# Reading a nanobody's interface with YoeB

The target is the bacterial putative mRNA interferase YoeB.

Target sequence: MSYHLEFSDQTKIDIAFHKKAGDKAILKKLNSLLEELSEHPRTGTGQIEILKYYAEETFSRRINREHRLIYRIREETVQVLVLSAYGHY

Starting nanobody, numbered sequentially along the chain: QVQLQESGGGLVQAGGSLRLSCTTSGFTSDDMAISWFRQAPGEEREFVGRIIIIVGLARYADSVKGRFTISRDNAKNTFYLQMNSLKTEDTAVYYCAASRGSSSYSYWGQGTQVTVSS

Structure prediction before any mutation:
Amino acid sequence: MSYHLEFSDQTKIDIAFHKKAGDKAILKKLNSLLEELSEHPRTGTGQIEILKYYAEETFSRRINREHRLIYRIREETVQVLVLSAYGHY
Amino acid sequence: QVQLQESGGGLVQAGGSLRLSCTTSGFTSDDMAISWFRQAPGEEREFVGRIIIIVGLARYADSVKGRFTISRDNAKNTFYLQMNSLKTEDTAVYYCAASRGSSSYSYWGQGTQVTVSS
Repeated sequence: MSYHLEFSDQTKIDIAFHKKAGDKAILKKLNSLLEELSEHPRTGTGQIEILKYYAEETFSRRINREHRLIYRIREETVQVLVLSAYGHY
Repeated sequence: QVQLQESGGGLVQAGGSLRLSCTTSGFTSDDMAISWFRQAPGEEREFVGRIIIIVGLARYADSVKGRFTISRDNAKNTFYLQMNSLKTEDTAVYYCAASRGSSSYSYWGQGTQVTVSS
């Protein structure tokens, strides 16, 4: 089952930052993670974690040491909402 | 509605190069992906490469890595597949497809024939 990816405004800002910074390793990892989310959002690379402080089930995947991809899965509409792609806890 | 049309196919000698175009209309979202597929007669359709538009970085099947490159024009309505060091096994009908991050929602062009002679 393939999922439609939707990007928050914050995610668009975060990705634009990485593109302007010219960090090819981050962009390559982002590309890989987004492809995984569209095909299998609950499994894959990036040391998947469920973040407990959100009212709604929220996932984190590692982009690198400093950055995480934060997202939510909407099974009813077969969507993944990507919330951010910068920073981490 | 997204519409796609491939062009640029033809006959080329092995070792040669060819550039395919995928012209898009109704294409309005950065959260879409453009993929290239190919299909030889009697075979299943094979993934060639994909670019997720918001990221702008392409990924390729192992069989074409290092030889094929996906790019986008400045007007952002045409995507290219640059095919270098062509081999006879690259002979196929090439399709571009658009999706919202998944193949389940793909829009397909009608295809363009590439024939690589030895």

None of these binders has been made or tested, so all structures and binding effects are computed predictions.

## CDR3 and the target's Glu39

How does changing the binder's Ser103 to Lys, in CDR3, alter the way it recognises the target? Predicted recognition improves, and this variant becomes the current lead. The starting design cannot be placed reliably on YoeB, so there are no serine contacts to compare. With lysine, a defined complex appears in which the new side chain rests against the target's Glu39. A long, positively charged residue plausibly suits this acidic stretch of helix.

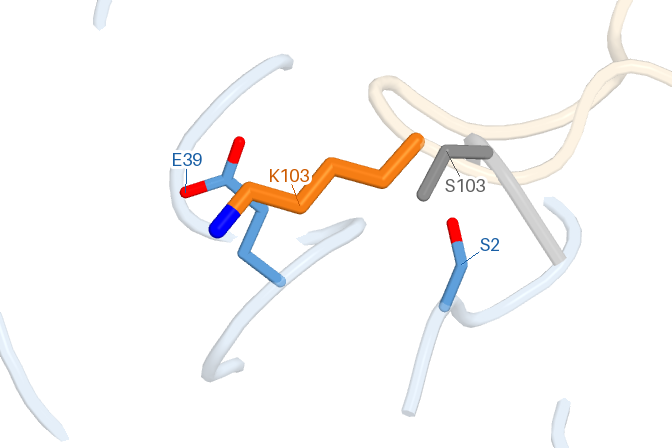
Ser103 to Lys is shown with target Ser2 and Glu39, the old side chain in gray, the new one in orange and the target's residues in blue. In every panel, a dashed line is a polar contact in that particular model; the description keeps to bonds found in a majority of the models.

## CDR2 along the target helix

Quick sanity check on Arg50 to His together with Leu57 to Phe, both in the binder's CDR2: gain, loss, or wash? A large predicted loss, so the current lead stays. In the lead, Arg50 forms a salt bridge with target Glu35, while Leu57 lies against target Leu27 and Lys28 and makes a backbone hydrogen bond to Asn31. The variant has no dependable binding position. A shorter, mostly neutral histidine may forfeit the charge pair, or phenylalanine may be too bulky, but this step cannot separate the two.

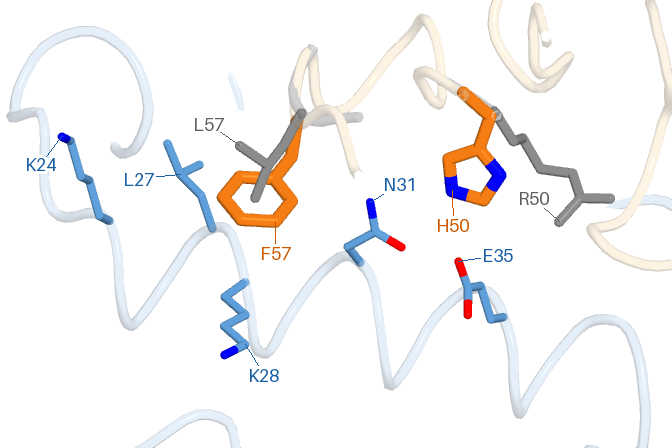
Arg50 to His and Leu57 to Phe are shown with target Lys24, Leu27, Lys28, Asn31 and Glu35.

## CDR3 and the target's N-terminal segment

Would the binder bind better or worse after changing its Gly101 to His? Worse, the prediction says, and glycine is kept. This CDR3 glycine only brushes the target's Tyr3 and Ser38, and with histidine the arrangement of the complex becomes uncertain. The loop may need either the small size of glycine or its unusual backbone freedom.

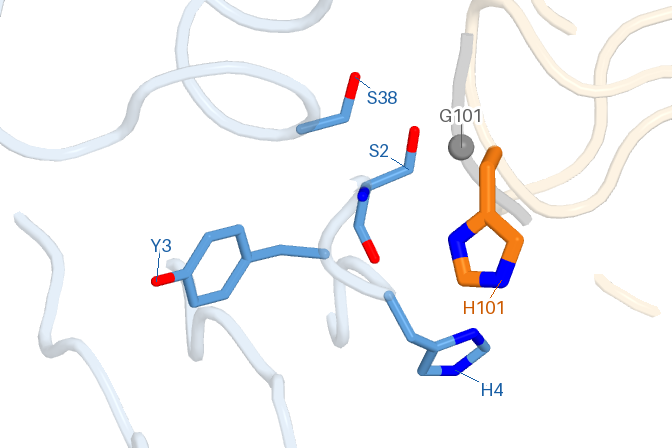
Gly101 to His is shown with target Ser2, Tyr3, His4 and Ser38.

What happens to recognition on changing the binder's neighbouring Arg100 to Glu? It is predicted to worsen sharply, and the substitution is dropped. Arginine lies along the target's His4, on a strand, and hydrogen-bonds to it. With glutamate, the binder no longer settles into a clear position. Shortening the side chain and reversing its charge probably removes an anchor on that strand.

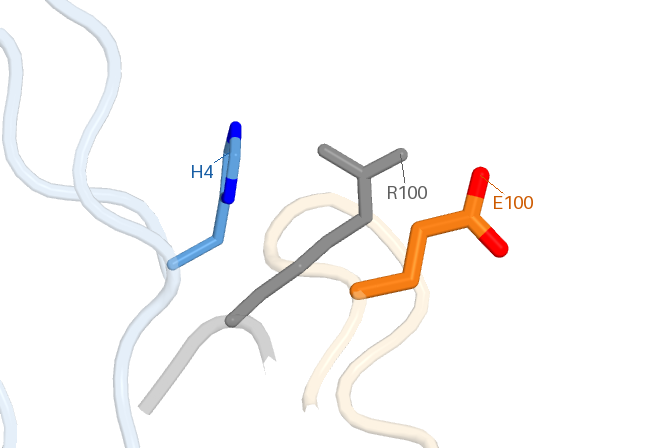
Arg100 to Glu is shown with target His4.

## CDR1 at the edge of the interface

Is Asp30 to Ser, in the binder's CDR1, a gain, a loss, or a wash? A predicted gain, and Ser30 joins Lys103 in the current lead. Aspartate grazes the target's Phe7 and Lys12, whereas serine makes no lasting contact. Elsewhere, binder Leu57 comes to rest against target Asn31, and binder Ile54 loses a backbone hydrogen bond to target Lys19. Removing a charge near Phe7 may ease the fit, though the contacts offer no clear explanation.

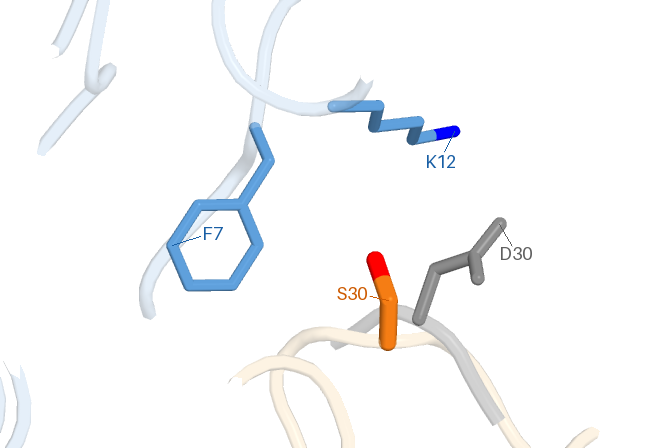
Asp30 to Ser is shown with target Phe7 and Lys12.

Would binding be better or worse after changing the binder's Asp31 to Arg? It is expected to be worse, so the current lead is unchanged. Neither residue holds a consistent contact with the target from this CDR1 position. The binder's Ser102 even gains a backbone hydrogen bond to target Glu39, so the contacts do not account for the decline.

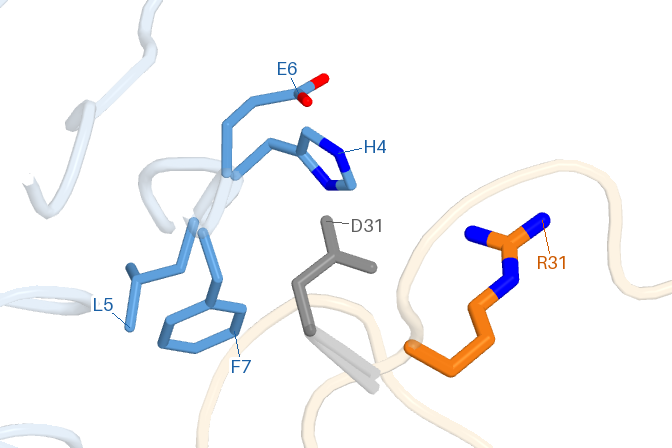
Asp31 to Arg is shown with target His4, Leu5, Glu6 and Phe7.

## The loops around the target's Glu35 and Glu39

How do Asp31 to Ile in CDR1 and Ser102 to Leu in CDR3 together alter the binder's recognition of YoeB? Modelled recognition improves greatly, and both substitutions enter the current lead. Position 31 still has no stable partner. Ser102 only skims target Ser2, but Leu102 lies against target Glu35 and Glu39 and makes a backbone hydrogen bond to Ser38.

Binder Arg100 also gains a salt bridge with target Glu6, and binder Lys103 a backbone hydrogen bond to target Ser2, while binder Leu57 loses its backbone bond to target Asn31. Leucine may help by covering the carbon stems of the glutamates, but the credit belongs to the pair of substitutions.

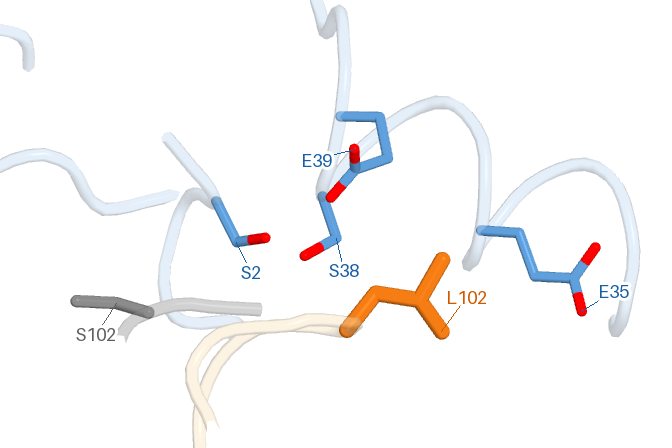
Ser102 to Leu is shown with target Ser2, Glu35, Ser38 and Glu39, with the old binder laid onto the new pose.

Quick check on returning the binder's Lys103 to Ser: gain, loss, or wash? A large computed loss, so lysine stays. Serine preserves the backbone hydrogen bond to target Ser2 and trades lysine's packing against target Glu39 for a hydrogen bond. Binder Arg50 gains a salt bridge with target Glu35, and binder Leu102 settles against target Ser38, yet these do not compensate. Lysine's length and positive charge seem to matter more here than a short polar link.

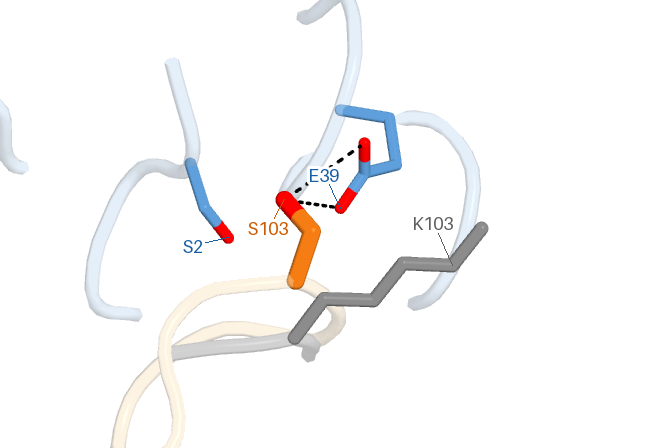
Lys103 to Ser is shown with target Ser2 and Glu39.

Would the binder do better or worse with Ile52 to Val in CDR2 plus Leu102 to Arg in CDR3? Far worse, by prediction, and neither is kept. Valine touches target Asn31 and Glu35 as isoleucine does. Arg102 still lies against target Glu35 and Glu39, adds a salt bridge with Glu35, and shifts its backbone hydrogen bond from Ser38 to Glu39.

The target's Glu35 also gains binder Arg50 as a salt-bridge partner but loses binder Arg59. Binder Met32 parts from target Leu34, and binder Ile54 from target Lys12. Another arginine may unsettle the charge network, although the smaller valine could also be responsible.

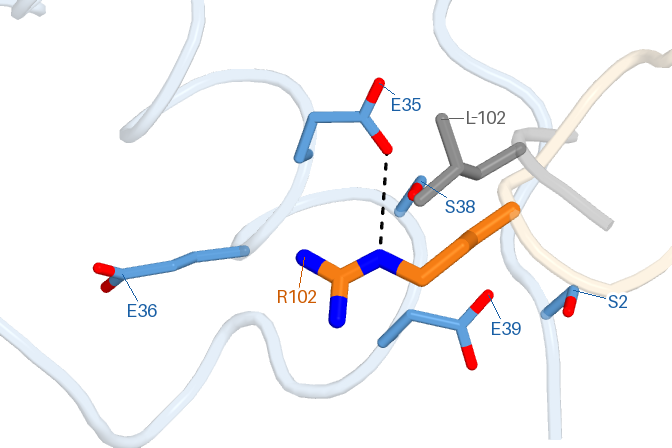
Leu102 to Arg is shown with target Ser2, Glu35, Glu36, Ser38 and Glu39.

How does recognition respond to changing the binder's Leu102 to Ile? It worsens in the prediction, and leucine remains. Isoleucine retains the contact with target Glu35 and the backbone bond to Ser38, but leans on target Leu34 and Ser38 in place of Glu39. Binder Met32 loses its hold on Leu34 and Ser38, and binder Ile52 moves from target Glu35 to Leu34.

A salt bridge from binder Arg50 to target Glu35 and a backbone hydrogen bond from binder Leu57 to target Asn31 do not make up the difference. Isoleucine branches closer to the backbone, which may make it intrude on its neighbours.

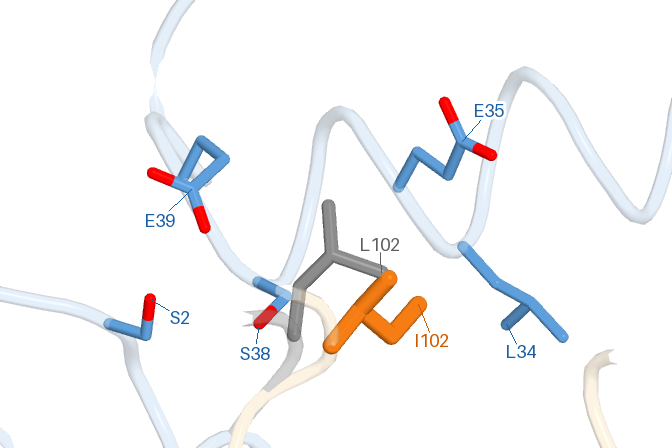
Leu102 to Ile is shown with target Ser2, Leu34, Glu35, Ser38 and Glu39.

## CDR2 and CDR3 across the helices and strand

Gain, loss, or wash for Val55 to Ile in the binder's CDR2? A wash, with predicted binding about the same, so the current lead keeps valine. Valine sits against target Leu27 and Asn31, while isoleucine meets Ile15, Asn31 and Leu34. Binder Ile54 gains a backbone hydrogen bond to target Lys19 but leaves Lys12, and binder Arg100 loses its salt bridge with target Glu6. These exchanges appear to cancel out.

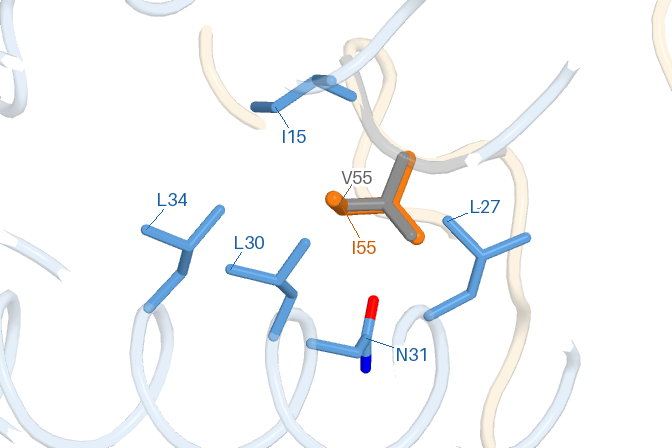
Val55 to Ile is shown with target Ile15, Leu27, Leu30, Asn31 and Leu34.

Would the binder bind better or worse after Arg59 to Lys in CDR2 and Gly101 to Gln in CDR3? Much worse, as modelled, and the pair is set aside. Lys59 reproduces arginine's packing and salt bridge with target Glu35. Where Gly101 lightly touches target Ser2, Tyr3, His4 and Ser38, glutamine presses against Ser2 and His4 and hydrogen-bonds to the Ser2 backbone.

Meanwhile, binder Arg100 loses its salt bridge with target Glu6, and binder Lys103 lets go of target Ser2 and Glu39. This suggests that glutamine disturbs CDR3, but a cost from Lys59 cannot be excluded.

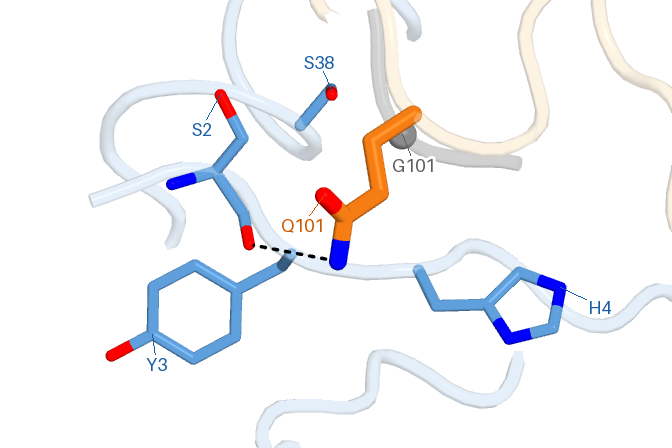
Gly101 to Gln is shown with target Ser2, Tyr3, His4 and Ser38.

How do Ile54 to His and Leu57 to Asp, both in the binder's CDR2, affect recognition? Predicted recognition becomes far worse, and the current lead stands. Ile54 nestles among the target's Phe7, Lys12 and Ile15, and Leu57 covers target Leu27 and Asn31. After the substitutions, no trustworthy bound arrangement emerges. Polar or charged groups probably suit these largely nonpolar contacts poorly, though each substitution's share is unknown.

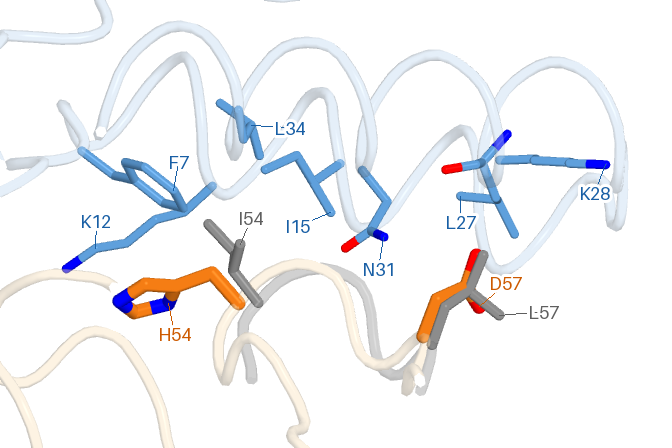
Ile54 to His and Leu57 to Asp are shown with target Phe7, Lys12, Ile15, Leu27, Lys28, Asn31 and Leu34.

Quick sanity check on the binder's Gly101 to Ser: gain, loss, or wash? A large predicted loss, so glycine stays. Its glancing contacts give way to a hydrogen bond with target Ser2 and closer contact with Ser2 and His4, while binder Arg50 gains a salt bridge with target Glu35. The added contacts do not explain the result. Since the histidine and glutamine variants also fall behind, CDR3 may depend on a backbone shape that glycine adopts most easily.

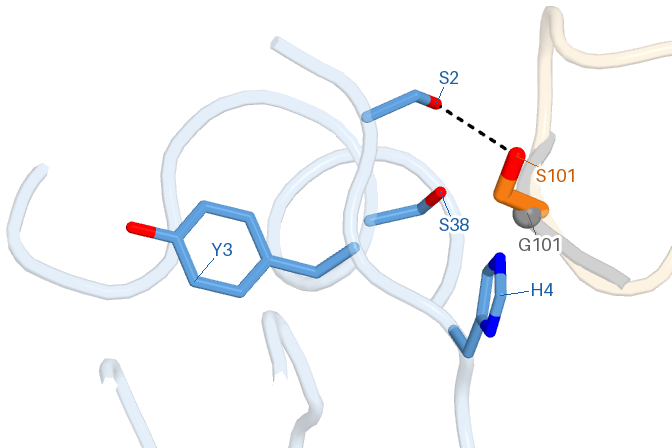
Gly101 to Ser is shown with target Ser2, Tyr3, His4 and Ser38.

## CDR3 beside the target's His4 and Glu6

Is binding better or worse after changing the binder's Arg100 to Val? It is expected to be far worse, and arginine is retained. Arginine lies against target His4 and forms a salt bridge with Glu6, whereas valine only just reaches target Tyr3, His4 and Leu5. In CDR2, binder Ile54 loses contact with target Lys12, and binder Val55 with target Asn31. Valine appears to lack both the reach and the charge this site favors.

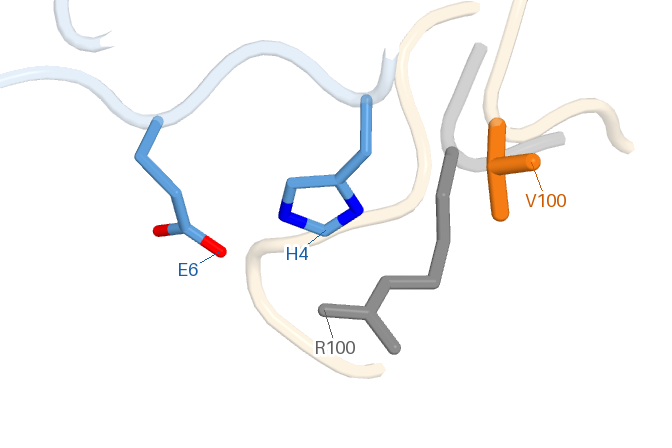
Arg100 to Val is shown with target His4 and Glu6.

How does changing the binder's Arg100 to Asn alter recognition? Computed recognition worsens greatly, leaving the current lead in place. Asparagine maintains the contact with target His4 but cannot form the salt bridge with Glu6. Taken with the glutamate and valine results, this implies that the position needs a long, positive side chain, and that polarity alone is insufficient.

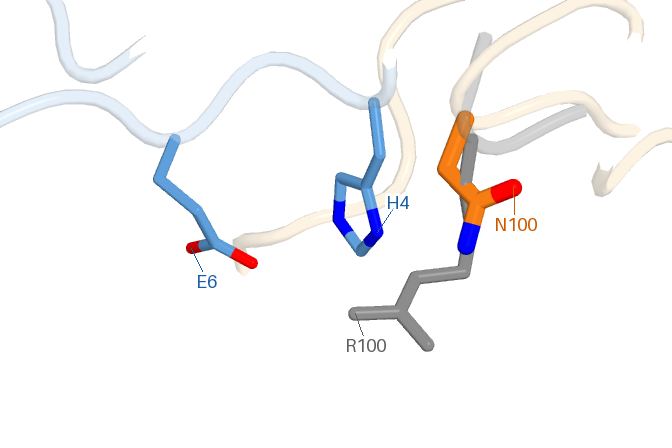
Arg100 to Asn is shown with target His4 and Glu6.

## CDR2 beside the target's Leu27 and Asn31

Is the binder's Leu57 to Thr a gain, a loss, or a wash? A predicted loss, and leucine is kept. Threonine exchanges leucine's packing against target Leu27 and Asn31 for a hydrogen bond to Asn31. Binder Val55 also loses contact with that asparagine, and binder Arg100 its salt bridge with target Glu6. Nonpolar coverage seems more useful here than the added hydrogen bond.

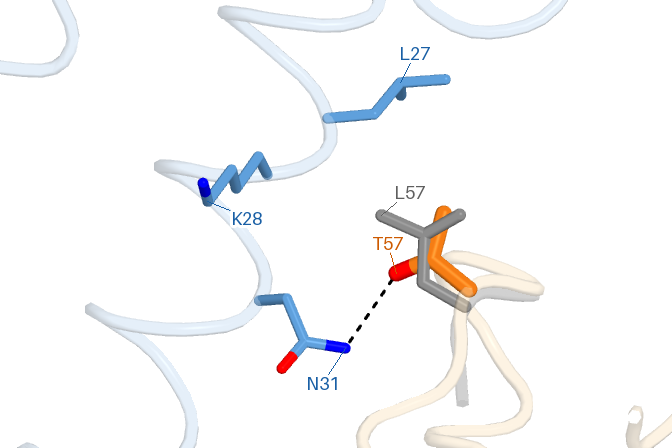
Leu57 to Thr is shown with target Leu27, Lys28 and Asn31.

## The whole interface

The best design in the series carries Asp30 to Ser, Asp31 to Ile, Ser102 to Leu and Ser103 to Lys. It is predicted to bind far better than the start, with a confidently modelled interface.

Its sequence: QVQLQESGGGLVQAGGSLRLSCTTSGFTSSIMAISWFRQAPGEEREFVGRIIIIVGLARYADSVKGRFTISRDNAKNTFYLQMNSLKTEDTAVYYCAASRGLKSYSYWGQGTQVTVSS

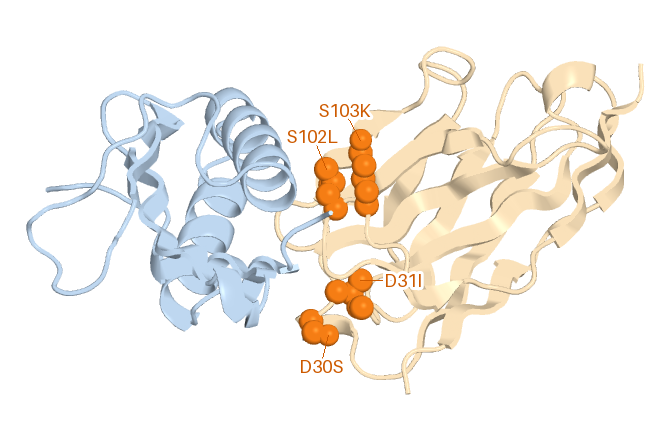
The whole complex is shown with the target in pale blue, the binder in pale orange and the side chains that differ from the start as orange spheres.

In the binder's CDR3, the predictions favor long, positive side chains at both ends of a short stretch: Arg100 for the target's His4 and Glu6, and Lys103 for its Glu39. Between them they favor glycine at 101 and leucine at 102, lying across target Glu35 and Glu39.

In CDR2, the favored surface is mostly aliphatic. Binder Ile52 meets target Asn31 and Glu35, Ile54 meets target Phe7, Lys12 and Ile15, and Val55 and Leu57 cover target Leu27 and Asn31, with isoleucine tolerated at 55. Binder Arg59 supplies a positive partner for target Glu35. In CDR1, binder Met32 rests against target Leu5, Leu34 and Ser38, and serine is preferred to aspartate at 30.

The predictions argue against a shorter neutral or acidic residue at binder position 100, replacing Gly101, isoleucine at 102, serine at 103, threonine at 57 and arginine at 31. They also caution against trading a well-fitting side chain for an extra hydrogen bond or salt bridge, since several variants gain one and are still expected to bind less well.